Side-chain swaps in a minibinder against Succinivibrio Gp37

How does a small helical protein grip a surface that is partly oily and partly polar? This site on the Gp37 protein of Succinivibrio mixes methionines and aromatic rings with amides and ionizable groups. Covering the oily parts is generally favorable, but any polar group buried along with them needs a replacement for the water it loses. All structures and binding changes here are computed from modelled interfaces, not measured.

Target sequence: MVELYCVDALCKFVESALEDFRLHKPPRQTEERPGSLYEEETPEYEDDPSEEIAIKVFNGWLPSKSFDNDADYPFVTVRPSNATVHNGATDLNVEIIVGTFARDELAYQDTMNVVHRLMMRIAQLENGILDRKYERMGDMKWELPFEQKEPYYMAIISTSWRIYTSQYESSNV

Starting binder: SRKAQLEMLDRILSEALRWFEENPGASEEARERALQAFYDAHNAILRGDNAEGRRILDDLLAQ

Backbone model:
């Protein structure tokens, strides 16, 4: 399916665009209750988030974990939403979903840095063409979902791509 | 405010998309300079320096 190839190309593009990012990993919630005396103000252990890791990129066409799974943060998911197939081309709508973890008051700063990087790299595509095959259509839009579950933050980038029916996909040229 | 910050970020991203659409023949050097300016403006807004972000954006668009 040509849509699967487009989503795969976007995943690789996203991985490359974000390869230098290191973002905070959520702490493991179940490891810290070994029967010790619990205080209602345990947040004073916040030095735990010093660990930073690479952003995990998920292909939304394949089975993936729920966005509520803390172990997946920080992440980007490339998720196709719908397609219109017509003569000579397929127009594919793809949502790029960004999830980040932050405990401080600059809550969505990492989220917006990822959004900015991705939209700028897509805008930088020569003639709007990804992988020599997929043409960006229309405007890109970003939004913050209504449901932000502090300390987890999400954003969505809406993109559209035109996939021409394999007239140049031929390996013979 | 958070609202004003987000509005300014949205403006920067919209102007960047427009710039790249309107300059498809720009040299690689020109594209790199523009990309860096949009990044610098965006990061200025994220750290709360809206005046610097606006200055960077205005300087770029005046070229």
């Amino acid at each position: 399916m040509v849509e699967l190839y487009c989503v795969d190309a976007l995943c690789k593009f996203v991985e490359s665009a974000l390869e230098d990012f290191r973002l905070h990993k959520p702490p493991r919630q179940t490891e810290e209750r070994p029967g010790s005396l619990y205080e209602e103000e345990t947040p004073e252990y916040e030095d735990d988030p010093s660990e930073e890791i690479a952003i995990k990129v998920f292909n939304g066409w394949l089975p993936s974990k729920s966005f509520d799974n803390d172990a997946d943060y920080p992440f980007v998911t490339v998720r196709p939403s719908n397609a219109t197939v017509h003569n000579g081309a397929t127009d594919l709508n793809v949502e790029i979903i960004v999830g980040t973890f932050a405990r401080d008051e600059l809550a969505y700063q990492d989220t917006m840095n990822v959004v900015h990087r991705l939209m700028m790299r897509i805008a930088q595509l020569e003639n709007g063409i990804l992988d020599r095959k997929y043409e960006r259509m229309g405007d890109m839009k970003w939004e913050l979902p209504f449901e932000q579950k502090e300390p987890y933050y999400m954003a969505i980038i809406s993109t559209s791509w035109r996939i021409y029916t394999s007239q140049y996909e031929s390996s013979n040229v | 405010s958070r609202k004003a910050q987000l509005e300014m970020l949205d403006r920067i991203l919209s102007e960047a998309l427009r710039w790249f659409e309107e300059n498809p023949g720009a040299s690689e050097e020109a594209r790199e300079r523009a990309l860096q300016a949009f990044y610098d403006a965006h990061n200025a807004i994220l750290r709360g320096d809206n005046a610097e972000g606006r200055r960077i954006l205005d300087d770029l668009l005046a070229q």

The binder has 63 residues, so every residue numbered above 100 belongs to the target. Each candidate is made from, and compared with, the current lead, the best design so far. The first lead is the starting binder, which cannot be placed reliably on the target.

1. Q: Leu17, in the binder's first helix, has no dependable contacts. Compare the p.Leu17Ile candidate with the current lead: which binds more tightly? A: Neither; their predicted binding looks equivalent, and the lead stays. The pose remains uncertain, so moving the branch in a side chain of the same size seems to settle nothing.

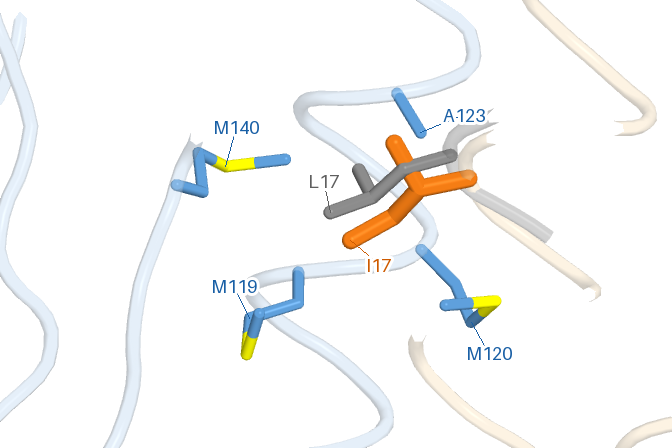
The p.Leu17Ile swap, with the old side chain gray, the new one orange, and target Met119, Met120, Ala123 and Met140 blue. The close-ups each come from a single predicted structure, whose polar contacts are dashed; the text follows the consensus of the predictions, so the two can differ.

2. Q: Can you tell whether p.Leu9Tyr with p.Leu17Arg, replacing two first-helix leucines whose partners are unclear, damages the interface? A: Yes, predicted binding suffers, and both swaps are dropped. This candidate also lacks a reliable pose, so contacts cannot explain the loss or assign it to either swap.

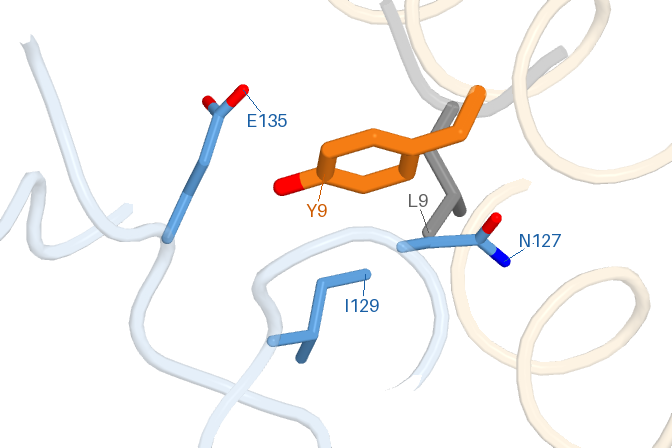
The p.Leu9Tyr swap near target Asn127, Ile129 and Glu135, with the old binder laid onto the new pose.

3. Q: Asp10, also in the first helix, has no assignable partner in the starting binder. Does p.Asp10Leu improve binding, or is it a liability? A: It is a predicted liability and is not kept. Placement is still doubtful, but since leucine has a similar branched shape, the missing carboxylate may be what matters.

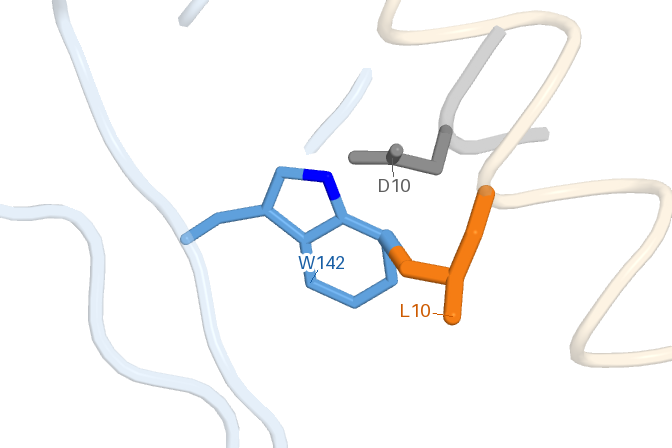
The p.Asp10Leu swap beside target Trp142.

4. Q: Would p.Leu17Val, which shortens a side chain with no established contacts, hurt how this binder sticks to the target? A: No, it is predicted to help, and this candidate becomes the current lead. The binder now takes a definite pose, with Val17 against target Met140. Because isoleucine brings no such gain, valine's smaller size probably counts for more than its branching alone.

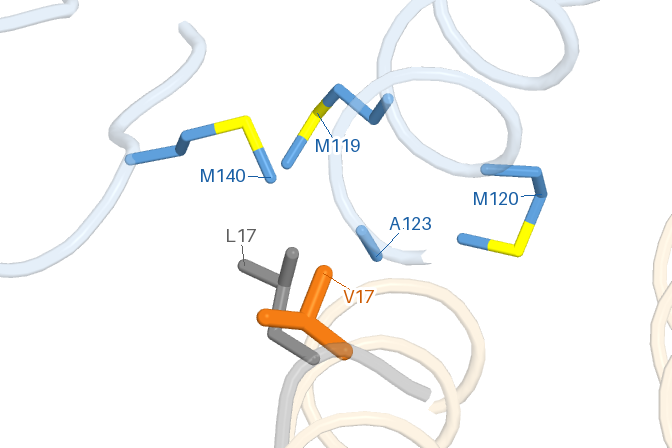
The p.Leu17Val swap among target Met119, Met120, Ala123 and Met140.

5. Q: Leu6, early in the first helix, rests against target Tyr108 and Leu144. Which binds more tightly, the p.Leu6Phe candidate or the current lead? A: They are predicted to be about equal, so leucine stays. Phe6 touches the same partners, suggesting that either hydrophobic side chain covers this patch. Elsewhere, binder Arg31 gains a hydrogen bond to the Gln124 backbone, without evident net benefit.

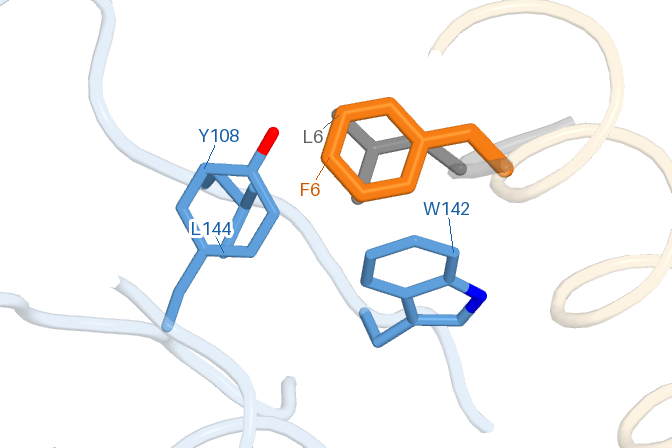
The p.Leu6Phe swap with target Tyr108, Trp142 and Leu144.

6. Q: Asp10 lies against target Trp142 and hydrogen-bonds to it. His42, in the second helix, touches Met112 and His116 and hydrogen-bonds to Asn113 and His116. Does p.Asp10Ser with p.His42Phe damage the interface? A: Yes, predicted binding suffers badly, and the pair is dropped. No trustworthy pose survives. Both swaps alter hydrogen-bonding groups, so either could be responsible.

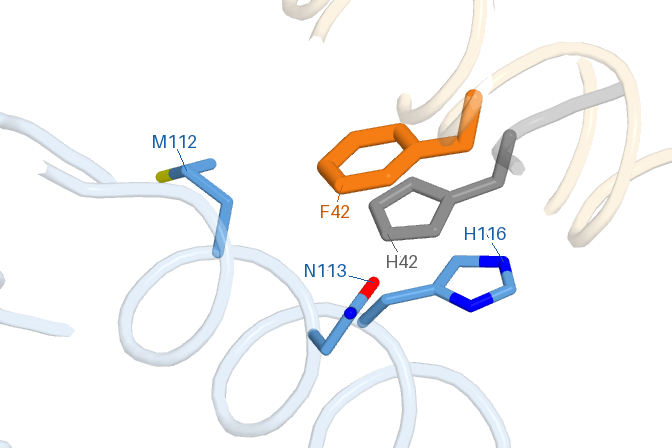
The p.His42Phe swap with target Met112, Asn113 and His116.

7. Q: Does p.Asp10Tyr, putting a phenol where the carboxylate meets target Trp142, improve binding, or is it a liability? A: It is a large predicted liability, so Asp10 stays. The binder loses its defined placement. With leucine also unfavorable here, the likely requirement is a compact acceptor for the tryptophan's hydrogen bond.

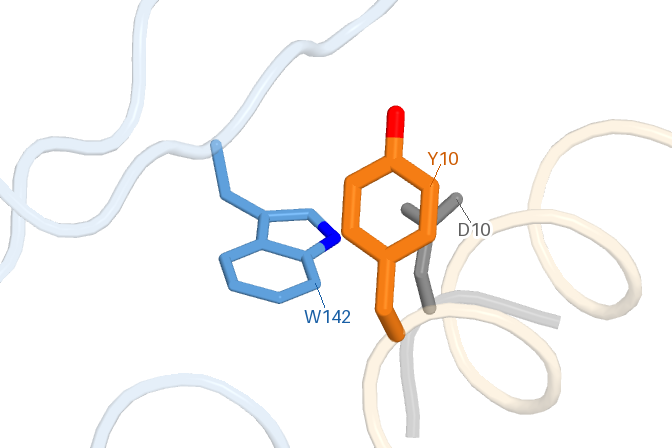
The p.Asp10Tyr swap beside target Trp142.

8. Q: Tyr39, in the second helix, leans on target His116. Would p.Tyr39Asp hurt how the binder sticks? A: No, it is predicted to help greatly, and this candidate becomes the current lead. Asp39 hydrogen-bonds to His116. A short carboxylate plausibly suits the imidazole better than a bulky ring does, especially if the histidine carries some positive charge.

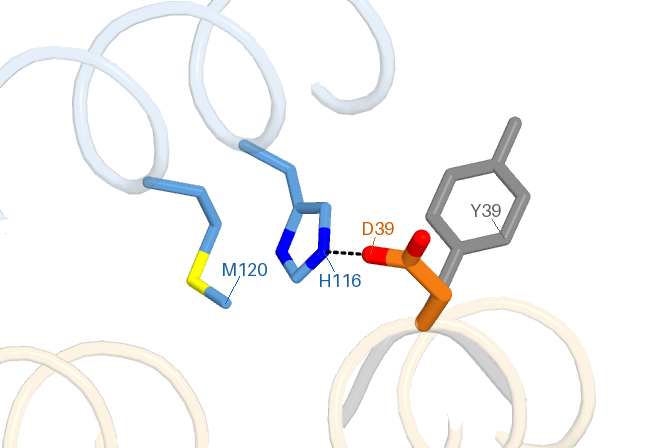
The p.Tyr39Asp swap with target His116 and Met120.

9. Q: His42 now sits against target Met112 and His116 and hydrogen-bonds to Asn113. Compare p.His42Asn with the current lead: which binds more tightly? A: The lead does, by a wide predicted margin, and it stays. Asn42 keeps the Asn113 bond and the His116 contact but loses Met112. The amide apparently copies histidine's polar role without supplying its ring surface.

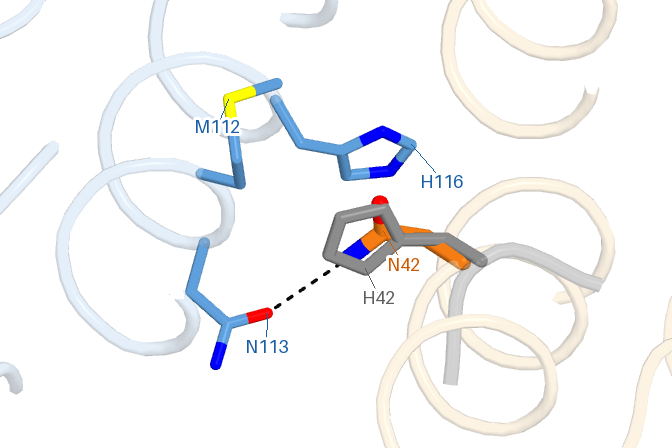
The p.His42Asn swap with target Met112, Asn113 and His116.

10. Q: Along the second helix, Phe38 touches target Met120 and Leu46 touches Gln109. Can you tell whether p.Phe38Leu with p.Leu46Ser damages the interface? A: Yes, predicted binding falls sharply, and the candidate is set aside. Its pose is unresolved. Reduced nonpolar surface is a plausible cause, but this pairing cannot show which swap matters.

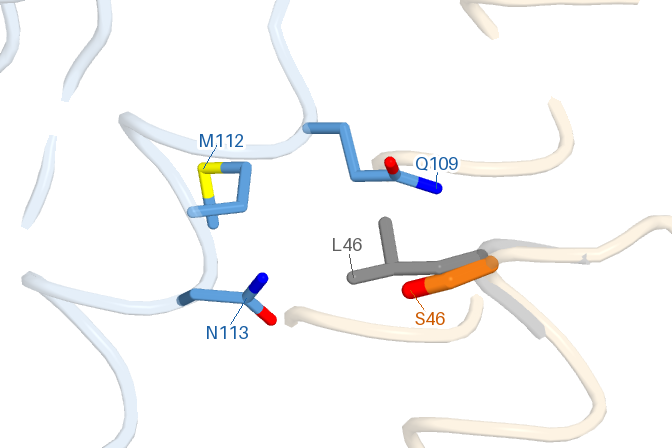
The p.Leu46Ser swap, overlaid on the earlier pose, with target Gln109, Met112 and Asn113.

11. Q: Leu13, midway along the first helix, nestles among target His116, Met119 and Trp142, while His42 meets Met112, Asn113 and His116. Does p.Leu13Ile with p.His42Leu improve binding, or is it a liability? A: It is a predicted liability and is not kept. Ile13 retains its partners; Leu42 touches Asn113 and His116 but gives up Met112 and the Asn113 hydrogen bond. Elsewhere, Val17 gains Met119, Leu46 gains Met112, Asn43 bonds to Asn113, and Leu6 loses Leu144. Losing histidine may outweigh the gains, although Ile13 could contribute.

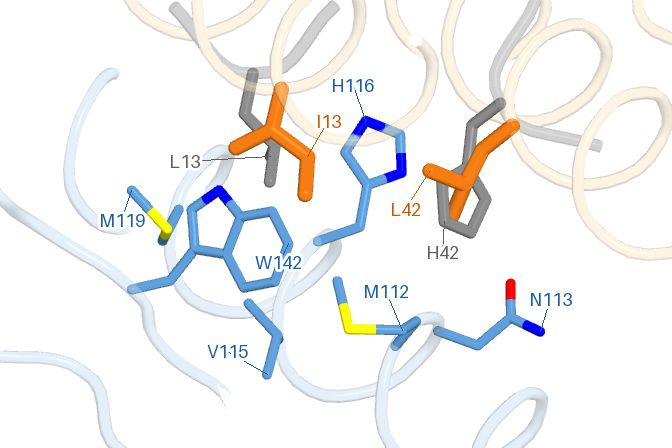
The p.Leu13Ile and p.His42Leu swaps with target Met112, Asn113, Val115, His116, Met119 and Trp142.

12. Q: Arg18, in the first helix, makes no lasting contact with the target. Would p.Arg18Glu hurt binding? A: No, the prediction shows no real effect, and the lead is unchanged. Glu18 finds no regular partner either, which probably explains why reversing the charge is tolerated.

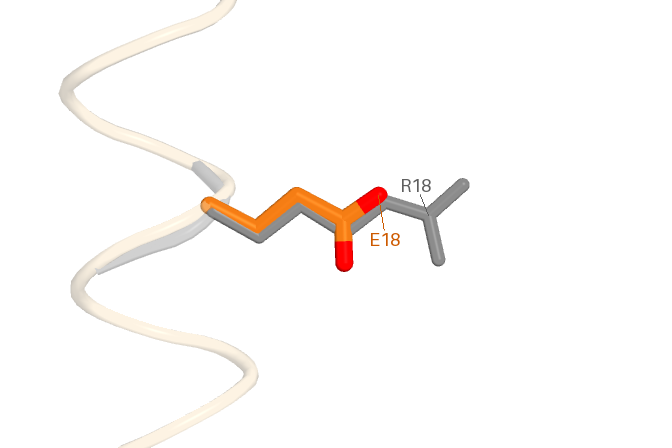
The p.Arg18Glu swap, with no target residue near enough to draw.

13. Q: Ala16, in the first helix, touches target Met120, and Leu46 touches Gln109. Which binds more tightly, the current lead or a candidate with p.Ala16Phe and p.Leu46Tyr? A: The lead is predicted to bind far more tightly and is retained. The candidate cannot be placed with confidence. Either new ring might crowd the interface, though no contacts confirm this.

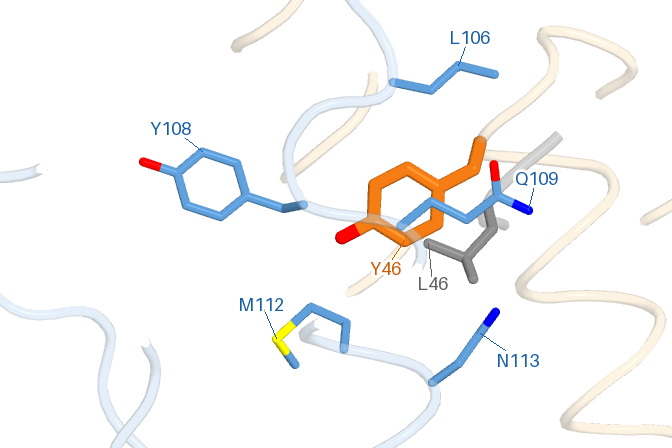
The p.Leu46Tyr swap with target Leu106, Tyr108, Gln109, Met112 and Asn113.

14. Q: Asp39 hydrogen-bonds to target His116. Can you tell whether p.Asp39Leu damages the interface? A: Yes, predicted binding suffers heavily, so aspartate stays. Leu39 only grazes His116. Binder His42 trades its Asn113 bond for one to the Met112 backbone, Leu46 gains Met112, and Leu35 loses Gln124. Since both leucine and tyrosine trail aspartate, a polar match to His116 seems more valuable than hydrophobic cover.

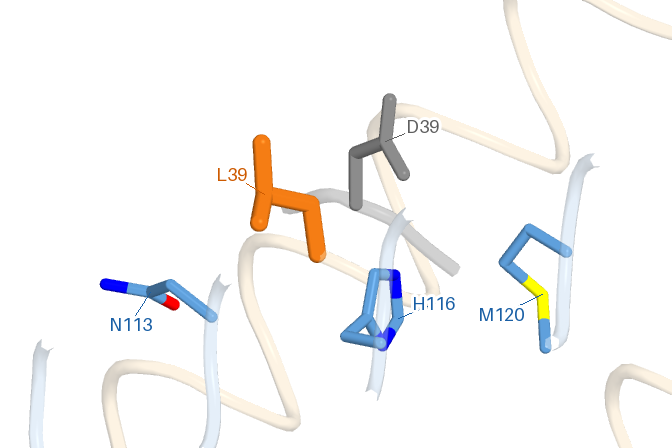
The p.Asp39Leu swap with target Asn113, His116 and Met120.

15. Q: Val17 contacts target Ala123 and Met140, and Phe38 contacts Met120. Does p.Val17Ser with p.Phe38Tyr improve binding, or is it a liability? A: It is a severe predicted liability, and neither swap is kept. The pose becomes uncertain. Each swap brings a hydroxyl to a nonpolar contact, so either may pay for shedding water without finding a partner.

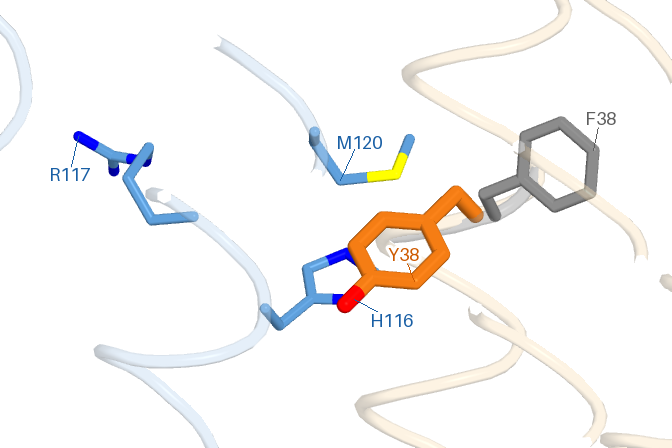
The p.Phe38Tyr swap, overlaid on the earlier pose, with target His116, Arg117 and Met120.

16. Q: Ala16 and Phe38 press on target Met120 from different helices. Would p.Ala16Gly with p.Phe38Leu hurt how the binder sticks? A: No, the pair is predicted to help, and this candidate becomes the current lead. Leu38 keeps the Met120 contact, Gly16 only brushes that residue, and Leu35 loses Gln124. The contacts do not explain the gain; less bulk may let the methionine fit more comfortably, but neither swap can be credited alone. The result also casts suspicion on Ser46 in candidate 10, although that design lacks Gly16.

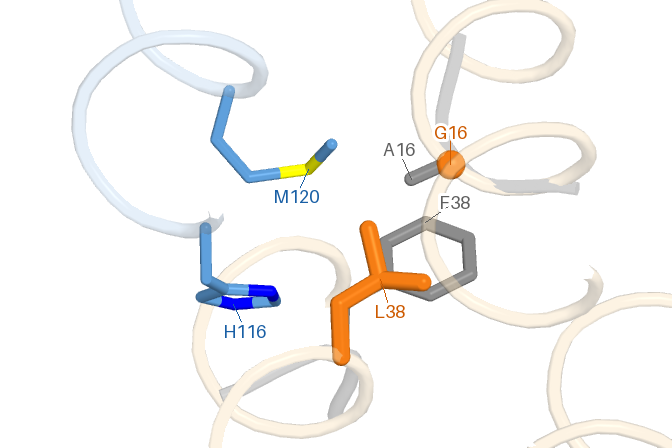
The p.Phe38Leu and p.Ala16Gly swaps with target His116 and Met120.

17. Q: Arg31, in the second helix, hydrogen-bonds to the backbone of target Gln124, and Asp39 bonds to His116. Which binds more tightly, the current lead or a candidate with p.Arg31Phe and p.Asp39Leu? A: The lead does, by a large predicted margin, and it stays. The candidate has no dependable pose, and neither new side chain can hydrogen-bond. Leu39 is already costly alone, so the share due to Phe31 is unknown.

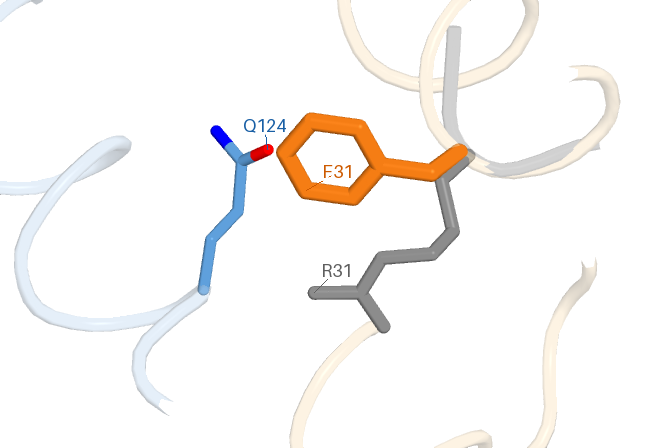
The p.Arg31Phe swap, overlaid on the earlier pose, beside target Gln124.

18. Q: Phe20, in the first helix, covers target Ala123 and Gln124, while Arg31 bonds to the Gln124 backbone. Does p.Phe20Val with p.Arg31Val damage the interface? A: Yes, predicted binding suffers, and the pair is dropped. Val20 keeps both partners, Val31 scarcely reaches Gln124, and His42 gains a bond to the Met112 backbone. The lost arginine bond, the smaller surface at position 20, or both may account for the decline.

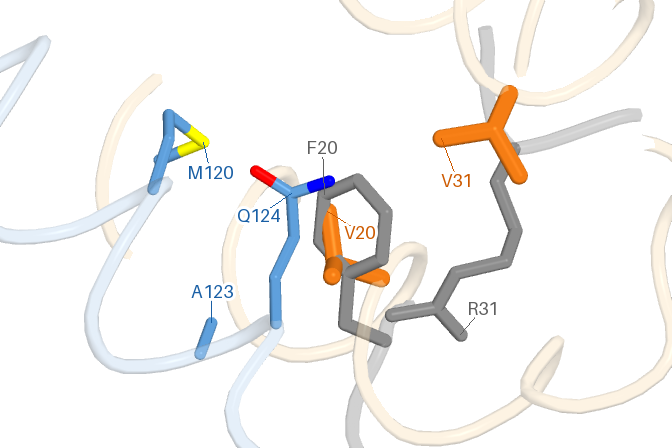
The p.Phe20Val and p.Arg31Val swaps with target Met120, Ala123 and Gln124.

The best design overall is candidate 16, carrying p.Ala16Gly, p.Leu17Val, p.Phe38Leu and p.Tyr39Asp. Its predicted binding is far better than the starting binder's, and its interface is modelled with confidence.

Final binder: SRKAQLEMLDRILSEGVRWFEENPGASEEARERALQALDDAHNAILRGDNAEGRRILDDLLAQ

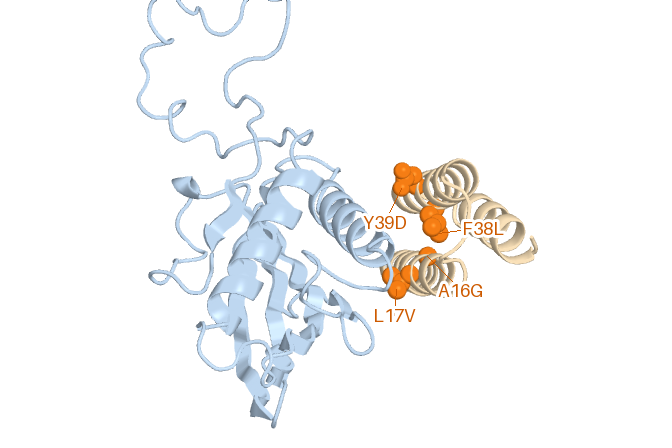
The whole final complex, with the target pale blue, the binder pale orange, and side chains that differ from the start as orange spheres.

What does this target want from a binder? The predictions favor two helices that combine fitted nonpolar side chains with a few specific polar partners. The clearest polar preferences are Asp10 for target Trp142, Asp39 for His116, and His42, whose ring bonds to Asn113 while covering Met112 and His116. Arg31 bonding to the Gln124 backbone may also help, though it is only ever swapped alongside another residue. Gln5 bonds to Tyr108 and Glu21 forms a salt bridge with Arg136, but neither is tested.

For packing, the predictions favor a small valine at binder position 17, against Ala123 and Met140, and Gly16 together with Leu38 around Met120. Position 6 accepts leucine or phenylalanine against Tyr108 and Leu144. Leu9, Leu13, Phe20, Leu35 and Leu46 complete the nonpolar face, though no single swap establishes their individual worth. Position 18, with no steady partner, tolerates either charge.

The predictions argue against leucine or tyrosine in place of either aspartate, and against giving up the ring of His42. More tentatively, because the evidence comes from paired swaps, they disfavor hydroxyls at positions 17 and 38, aromatic bulk at 16 and 46, and serine at 46.